Changing a minibinder against an Mth938-like protein

The target, an Mth938-like domain-containing protein from Betaproteobacteria: MKFQREASSEFAITGYTAESVSVAGVEHRQSLLVSHQSVAAPWPVASFAEITASTVAAAIQVQPEIVIIGTGKKLRFPPPDALRPLRDASIGFEVMDTAAACRTYNVLLGEGRQVAALLLIE

The starting binder, 67 residues long: GKSREERREEAYARRVQAFIRRLQRRGYPEAYDIVAERDPEAAERLSRRMSPEDREEFLELWRAYLA

This is the structural model for those sequences.
């Protein structure tokens, strides 16, 4: 399976389900921050409503050039105010459902981009 | 599993995301805000700045998913 060969990166997403995301083979059942430079960290966001400026700002700590925001099982659009910290720091962002976010994060990571993902698991 | 309506809604949502990405690349930074706030007057103003092809797709998505 290609996931096994592609799991050599300690930051790569190696699998996901509706209720979990695996990073470097370690399963996470709660929302998480993943990035190009640090191990997966808990993201204290259990619902779409908790995607706010303060919780989105967590991604800035890893100094990404782009943040992928996974909004859970379906695509929803956080209000513009939630994204203000990224805009103020001139950090790019894209919003998508969490499954798409996992795939997009892996593509950008594999390209050597300074990417972070904020992944809601509801 | 997923109902027929849920699969249709997901397809439209993915098209909306891809469309916003395209607009941002083409220099329309307000596209995300307009979609996220679901502001119909701002959407109409933005659509007038698009190519005819982009405007047709935008209005289809707006009526089907965002309105």
């Amino acid at each position: 399976m290609k996931f096994q060969r592609e799991a050599s990166s300690e930051f790569a997403i190696t699998g996901y389900t509706a209720e979990s995301v695996s990073v470097a083979g370690v399963e996470h059942r709660q929302s998480l921050l993943v990035s190009h430079q640090s191990v997966a960290a808990p993201w204290p966001v259990a619902s779409f409503a908790e995607i706010t400026a303060s919780t989105v700002a967590a991604a800035i700590q890893v100094q990404p050039e782009i943040v992928i925001i996974g909004t859970g099982k379906k695509l929803r659009f956080p209000p513009p105010d939630a994204l203000r910290p990224l805009r103020d720091a001139s950090i790019g962002f894209e919003v998508m459902d969490t499954a798409a976010a996992c795939r997009t994060y892996n593509v950008l990571l594999g390209e050597g981009r300074q990417v972070a993902a904020l992944l809601l698991i509801e | 599993g997923k109902s027929r309506e849920e699969r249709r809604e997901e397809a439209y949502a993915r098209r909306v995301q891809a469309f916003i990405r395209r607009l941002q690349r083409r220099g329309y930074p307000e596209a995300y805000d307009i979609v996220a706030e679901r502001d119909p007057e701002a959407a109409e103003r933005l659509s007038r700045r698009m190519s005819p092809e982009d405007r047709e797709e935008f209005l289809e998505l707006w009526r089907a998913y965002l309105a």

The site centres on the target's Phe77, a loop residue touched by Val16, Ile20, Tyr32 and Val35 from the binder's first two helices. The target's Leu75, Pro80, Leu83, Phe93 and Val95 add nonpolar surface, while its Glu94 and Arg87 form salt bridges with the binder's Arg21 and Asp33.

All structures and binding outcomes here are computed, not measured. Each variant changes the binder and is compared with the baseline, the best design up to that point.

Are alanine in place of Glu41 and valine in place of Leu66 together beneficial, detrimental or neutral?

Result: Detrimental, by prediction. Neither position, in the third and fourth helices, has a steady hold on the target beforehand, yet the variant cannot be placed reliably. Contacts do not explain this, though an effect on the binder's fold is possible. The starting design remains the baseline.

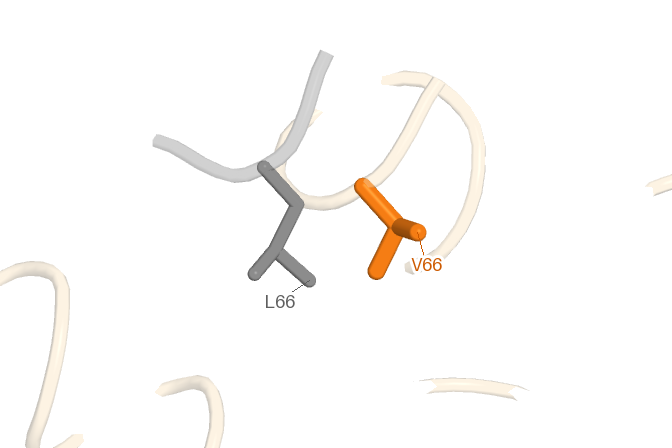
Valine in place of Leu66, with no target residue near enough to draw; close-ups show old side chains in gray, new ones in orange and target residues in blue. In every panel, a dashed line is a polar contact in that particular model; the text follows the consensus of the predictions, so the two can differ.

How does binding shift, if at all, with isoleucine in place of Val16 and glutamate in place of Tyr32?

Result: Predicted binding shifts far downward, and the pose becomes uncertain. In the baseline, Val16 touches the target's Phe77, while Tyr32 lies against its Phe77, Leu83, Phe93 and Val95 and hydrogen-bonds to its Pro78 backbone. Putting a charge in that greasy patch is the likelier cause, although the changes are not separated. Both are dropped.

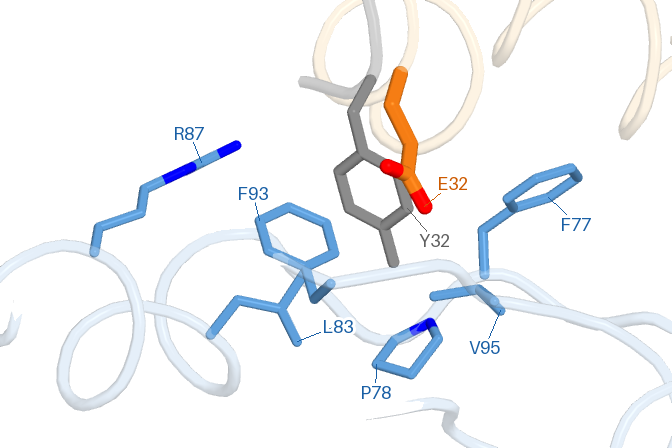
Glutamate in place of Tyr32, laid onto the earlier pose, with the target's Phe77, Pro78, Leu83, Arg87, Phe93 and Val95.

Which way does affinity move with leucine in place of Lys2 and asparagine in place of Glu10?

Result: Sharply upward, in the prediction. Lys2, in the opening loop, makes no lasting contact, whereas leucine rests against the target's Lys73 and Lys74. In the first helix, Glu10 only grazes the target's Lys73, but asparagine meets its Lys74 and hydrogen-bonds to its Leu75 backbone. The binder's Glu6 and Gln17 also gain contacts. Leucine plausibly suits the lysines' hydrocarbon stems, and a neutral amide can donate a hydrogen bond as glutamate cannot. The pair enters the baseline.

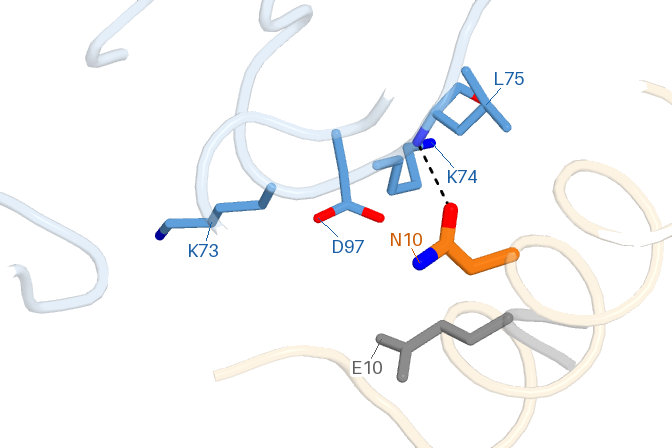
Asparagine in place of Glu10, with the target's Lys73, Lys74, Leu75 and Asp97.

If the binder carries proline in place of Asn10 and arginine in place of Gln17, does binding get stronger?

Result: No, it is predicted to weaken greatly, and no trustworthy pose emerges. Proline lacks the amide that bonds to the target's Leu75 backbone, and it tends to disrupt helices. Arginine brings a long, charged side chain where Gln17 meets the target's nonpolar Leu75 and Phe77. Either could be responsible, and neither is kept.

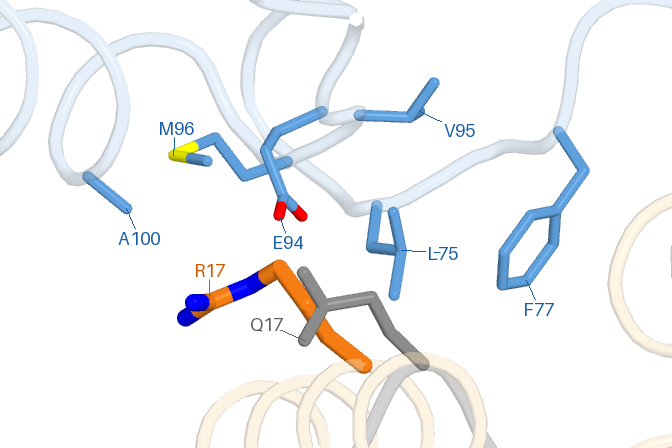
Arginine in place of Gln17, with the target's Leu75, Phe77, Glu94, Val95, Met96 and Ala100.

Which label fits alanine in place of Gln17 with phenylalanine in place of Tyr28: beneficial, detrimental or neutral?

Result: Beneficial, as computed. Alanine still touches the target's Phe77 but no longer its Leu75, and the binder's Glu6 lets go of the target's Lys74. Position 28, in a loop, stays off the interface. A small, helix-favoring residue may sit more easily beside Phe77, but the credit belongs to the pair, and both are carried forward.

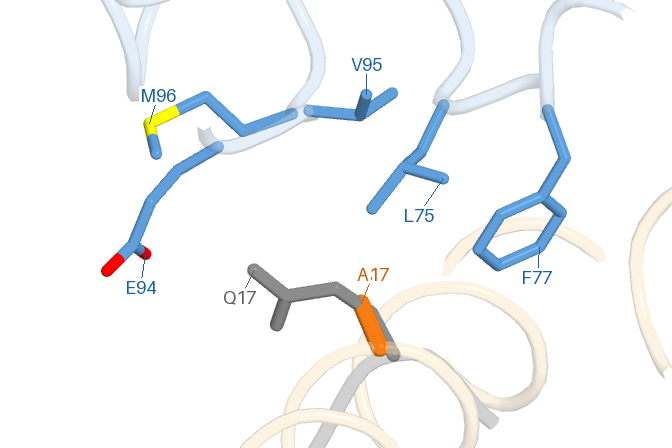
Alanine in place of Gln17, with the target's Leu75, Phe77, Glu94, Val95 and Met96.

Does binding shift with phenylalanine in place of Ala13 and tyrosine in place of Glu37?

Result: It shifts steeply downward in the model. Ala13 touches the target's Leu75, and phenylalanine reaches its Phe77 as well. Tyrosine, in the second helix, keeps the glutamate's contact with the target's Pro80. Added contact is evidently not enough, perhaps because the rings crowd a close fit. The baseline stands.

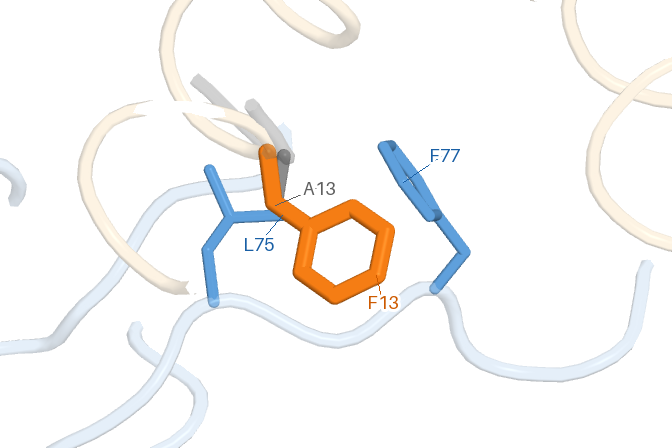
Phenylalanine in place of Ala13, with the target's Leu75 and Phe77.

In which direction does affinity go with glutamine in place of Leu2 and tryptophan in place of Glu37?

Result: Far downward, by prediction, with no dependable pose. Glutamine removes the nonpolar side chain that lies on the target's Lys74, and tryptophan puts a large ring where Glu37 meets its Pro80. Either may be costly, and both are discarded.

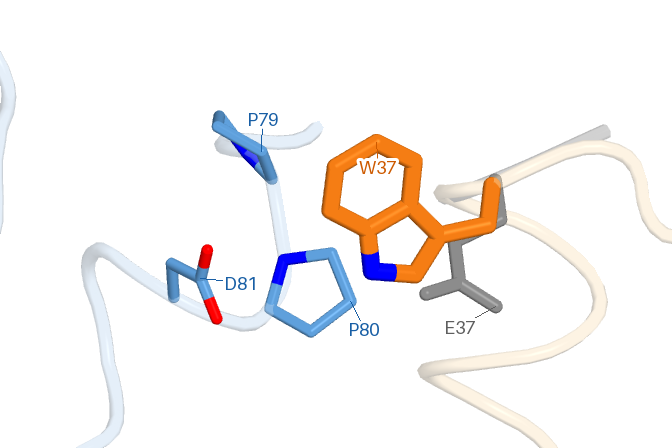
Tryptophan in place of Glu37, with the target's Pro79, Pro80 and Asp81.

Would aspartate in place of Leu2 and methionine in place of Ala17 strengthen binding?

Result: No, it is expected to weaken. Aspartate loses leucine's contact with the target's Lys74, although the binder's Glu9 forms a salt bridge there. Methionine extends beyond the target's Phe77 to its Leu75 and Val95, while the binder's Tyr32 loses touch with the target's Phe93. Position 2 may need nonpolar contact more than an opposite charge, or methionine may disturb its neighbors. The baseline is unchanged.

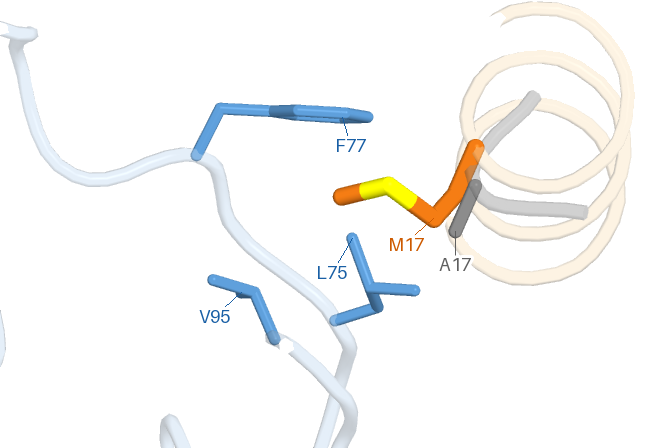
Methionine in place of Ala17, with the target's Leu75, Phe77 and Val95.

Is leucine in place of Ala13 beneficial, detrimental or neutral?

Result: Detrimental, in the computation. Leucine touches the target's Leu75 just as alanine does. Nearby, the binder's Asn10 gains contacts with the target's Lys73 and Asp97, and its Arg14 with the target's Ala100, without a net benefit. Like the phenylalanine variant, this suggests little room at position 13. Alanine stays.

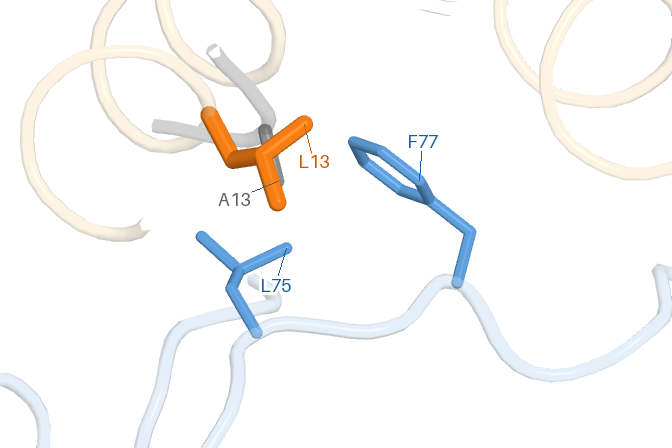
Leucine in place of Ala13, with the target's Leu75 and Phe77.

What shift in binding, if any, comes with valine in place of Asn10?

Result: A large downward one is predicted. Valine's side chain cannot hydrogen-bond to the target's Leu75 backbone, and the binder moves so that it lies against the target's Arg103 and Thr104. The binder's Leu2 leaves the target's Lys74, Ala13 leaves its Leu75, and Arg14 loses a salt bridge to its Asp97. Asparagine appears to anchor this end of the helix, and it is retained.

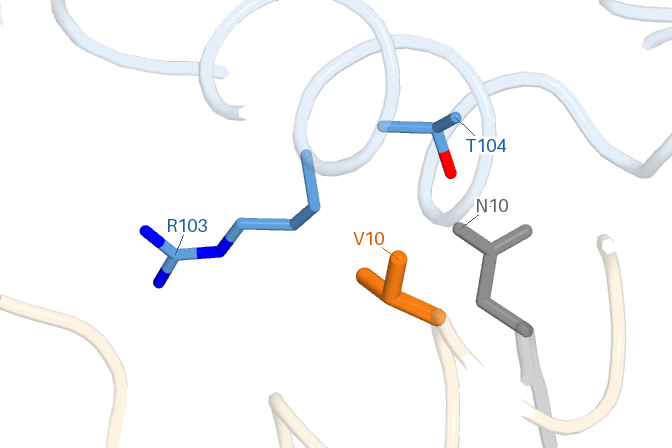
Valine in place of Asn10, with the old binder laid onto the new pose and the target's Arg103 and Thr104 drawn.

Where does affinity move with alanine in place of Leu23?

Result: Upward, as modelled. Neither side chain at this first-helix position has a steady target contact, so the interface offers no explanation. The effect may lie in the binder's own packing. Ala23 joins the baseline.

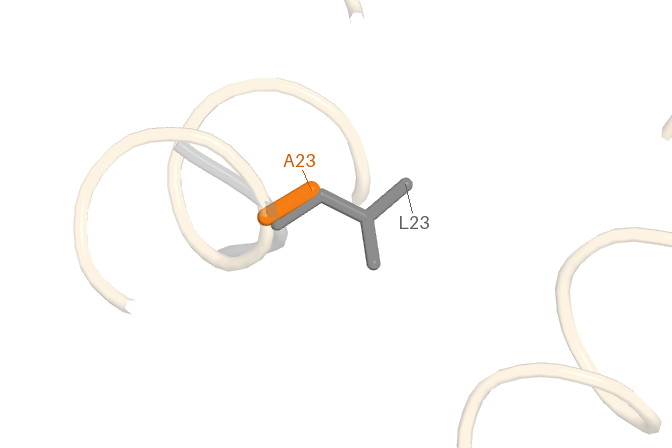
Alanine in place of Leu23, with no target residue near enough to draw.

With lysine in place of Arg14 and isoleucine in place of Ala31, does binding get stronger?

Result: No, predicted binding stays about the same. Lysine preserves the salt bridge to the target's Asp97 and avoids arginine's close approach to its like-charged Arg103. Position 31, in the second helix, remains off the interface, and the binder's Arg21 no longer rests against the target's Glu94. The baseline holds.

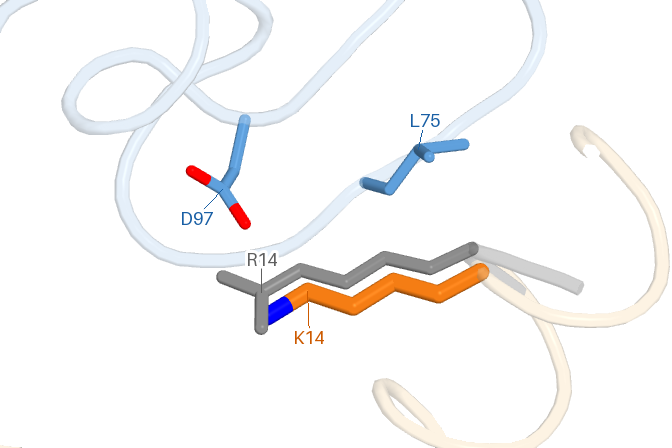
Lysine in place of Arg14, with the target's Leu75 and Asp97.

Does lysine in place of Arg14 with leucine in place of Val16 count as beneficial, detrimental or neutral?

Result: Neutral, by prediction. Lysine again pairs with the target's Asp97, and leucine takes over valine's contact with its Phe77. The binder's Ala17 gains the target's Leu75, and its Val35 and Tyr65 reach Phe77, to no clear advantage. Both positions seem to tolerate similar chemistry, but neither change is adopted.

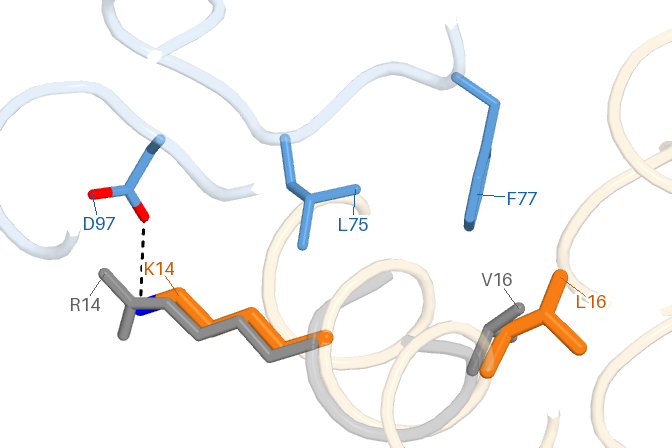
Lysine in place of Arg14 and leucine in place of Val16, with the target's Leu75, Phe77 and Asp97.

How does binding respond to lysine in place of Arg15 and valine in place of Leu61?

Result: It shifts far downward in the prediction. Neither position engages the target steadily before or after, and the binder's Val35 and Tyr65 even gain contact with the target's Phe77, so contacts leave the drop unexplained. Valine is smaller and less suited to helices than leucine, and may unsettle the fourth helix. The pair is set aside.

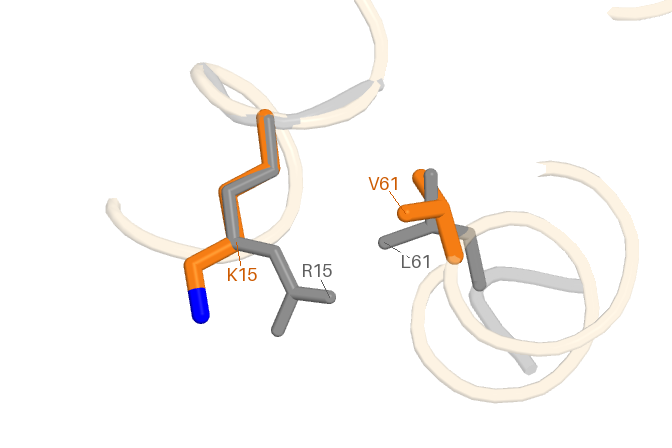
Lysine in place of Arg15 and valine in place of Leu61, with no target residue near enough to draw.

Which way does affinity go with only isoleucine in place of Ala31?

Result: Nowhere; the computed affinity stays about level. Neither residue holds on to the target. This also suggests that lysine at position 14 is roughly neutral in their earlier pairing. The baseline keeps Ala31.

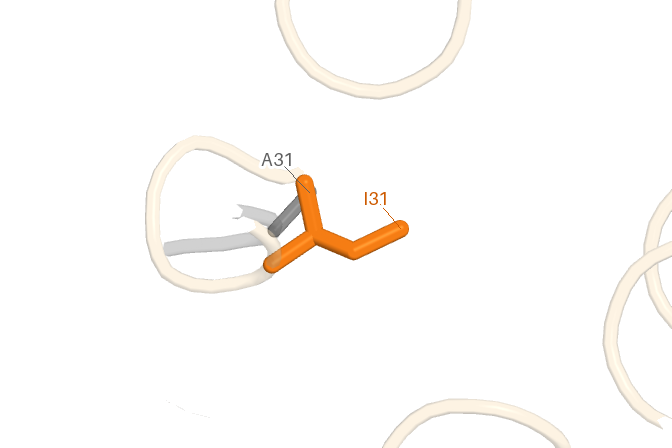
Isoleucine in place of Ala31, with no target residue near enough to draw.

Would binding strengthen with glutamate in place of Arg38 and valine in place of Leu66?

Result: No, it is predicted to weaken considerably. Both positions stay clear of the target, and new contacts from the binder's Val35 and Tyr65 to the target's Phe77 do not account for a loss. Reversing a loop charge or shortening the leucine could disturb the binder itself. Neither change is kept.

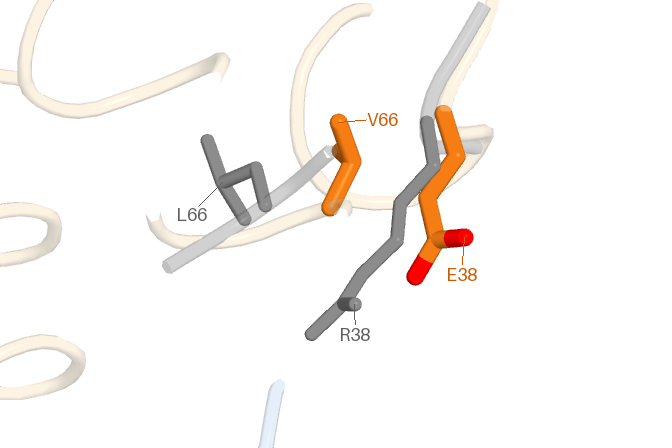
Glutamate in place of Arg38 and valine in place of Leu66, with no target residue near enough to draw.

Are valine in place of Ala18 and valine in place of Leu66 together beneficial, detrimental or neutral?

Result: Detrimental, as modelled. Neither makes a lasting target contact, though the binder's Tyr65 gains one with the target's Phe77. Both changes put a poorer helix former into a helix. Every variant with Val66 fares worse, which casts suspicion on it, but it is never tested alone. The baseline remains.

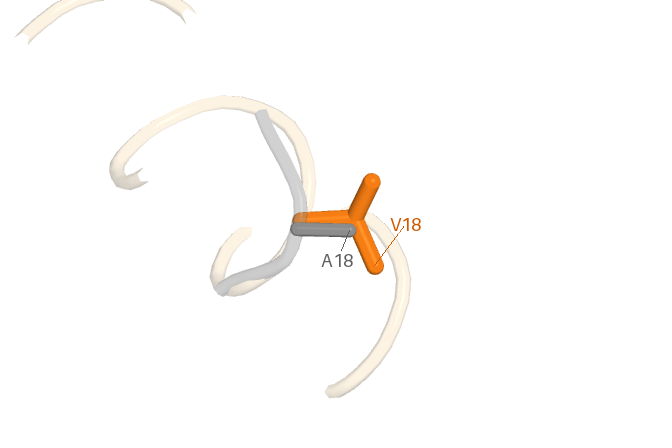
Valine in place of Ala18, with no target residue near enough to draw.

The best design overall carries Leu2, Asn10, Ala17, Ala23 and Phe28. It is predicted to bind far better than the start, with a confidently modelled interface.

Its sequence: GLSREERRENAYARRVAAFIRRAQRRGFPEAYDIVAERDPEAAERLSRRMSPEDREEFLELWRAYLA

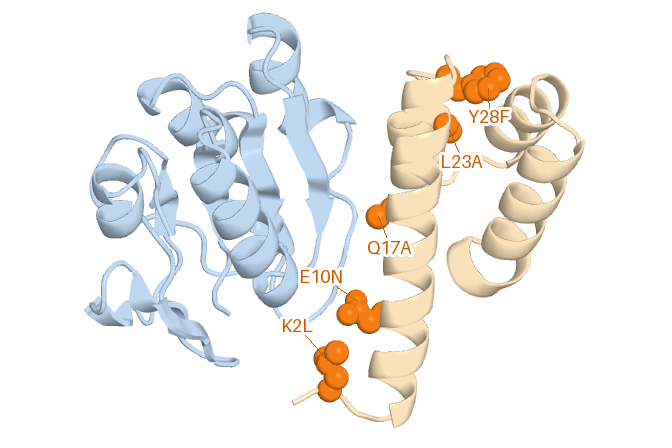
The whole final complex, with the target pale blue, the binder pale orange and side chains that differ from the start as orange spheres.

What does this target want from a binder?

The predictions favor nonpolar cover for the target's Phe77, supplied by valine or leucine at position 16, Ala17, Ile20 and Tyr32, whose ring also spans the neighboring greasy patch. They favor small side chains at 13 and probably 17. Along the target's loop, they favor a nonpolar residue at 2 against Lys73 and Lys74, and asparagine at 10, which in the final model hydrogen-bonds to both the Leu75 backbone and Asp97. Arginine or lysine at 14 pairs with the target's Asp97. The binder's Arg21 and Asp33 keep their salt bridges to the target's Glu94 and Arg87, and its Ala36 and Glu37 cover the target's Pro80.

The predictions disfavor valine at 10 and leucine at 13, each tested alone. On the weaker evidence of paired changes, they also disfavor proline at 10, polar residues at 2, an acid at 32, large rings at 13 or 37, and valine at 61 or 66. Positions away from the interface matter too, as alanine at 23 shows, and extra contacts alone do not promise better predicted binding.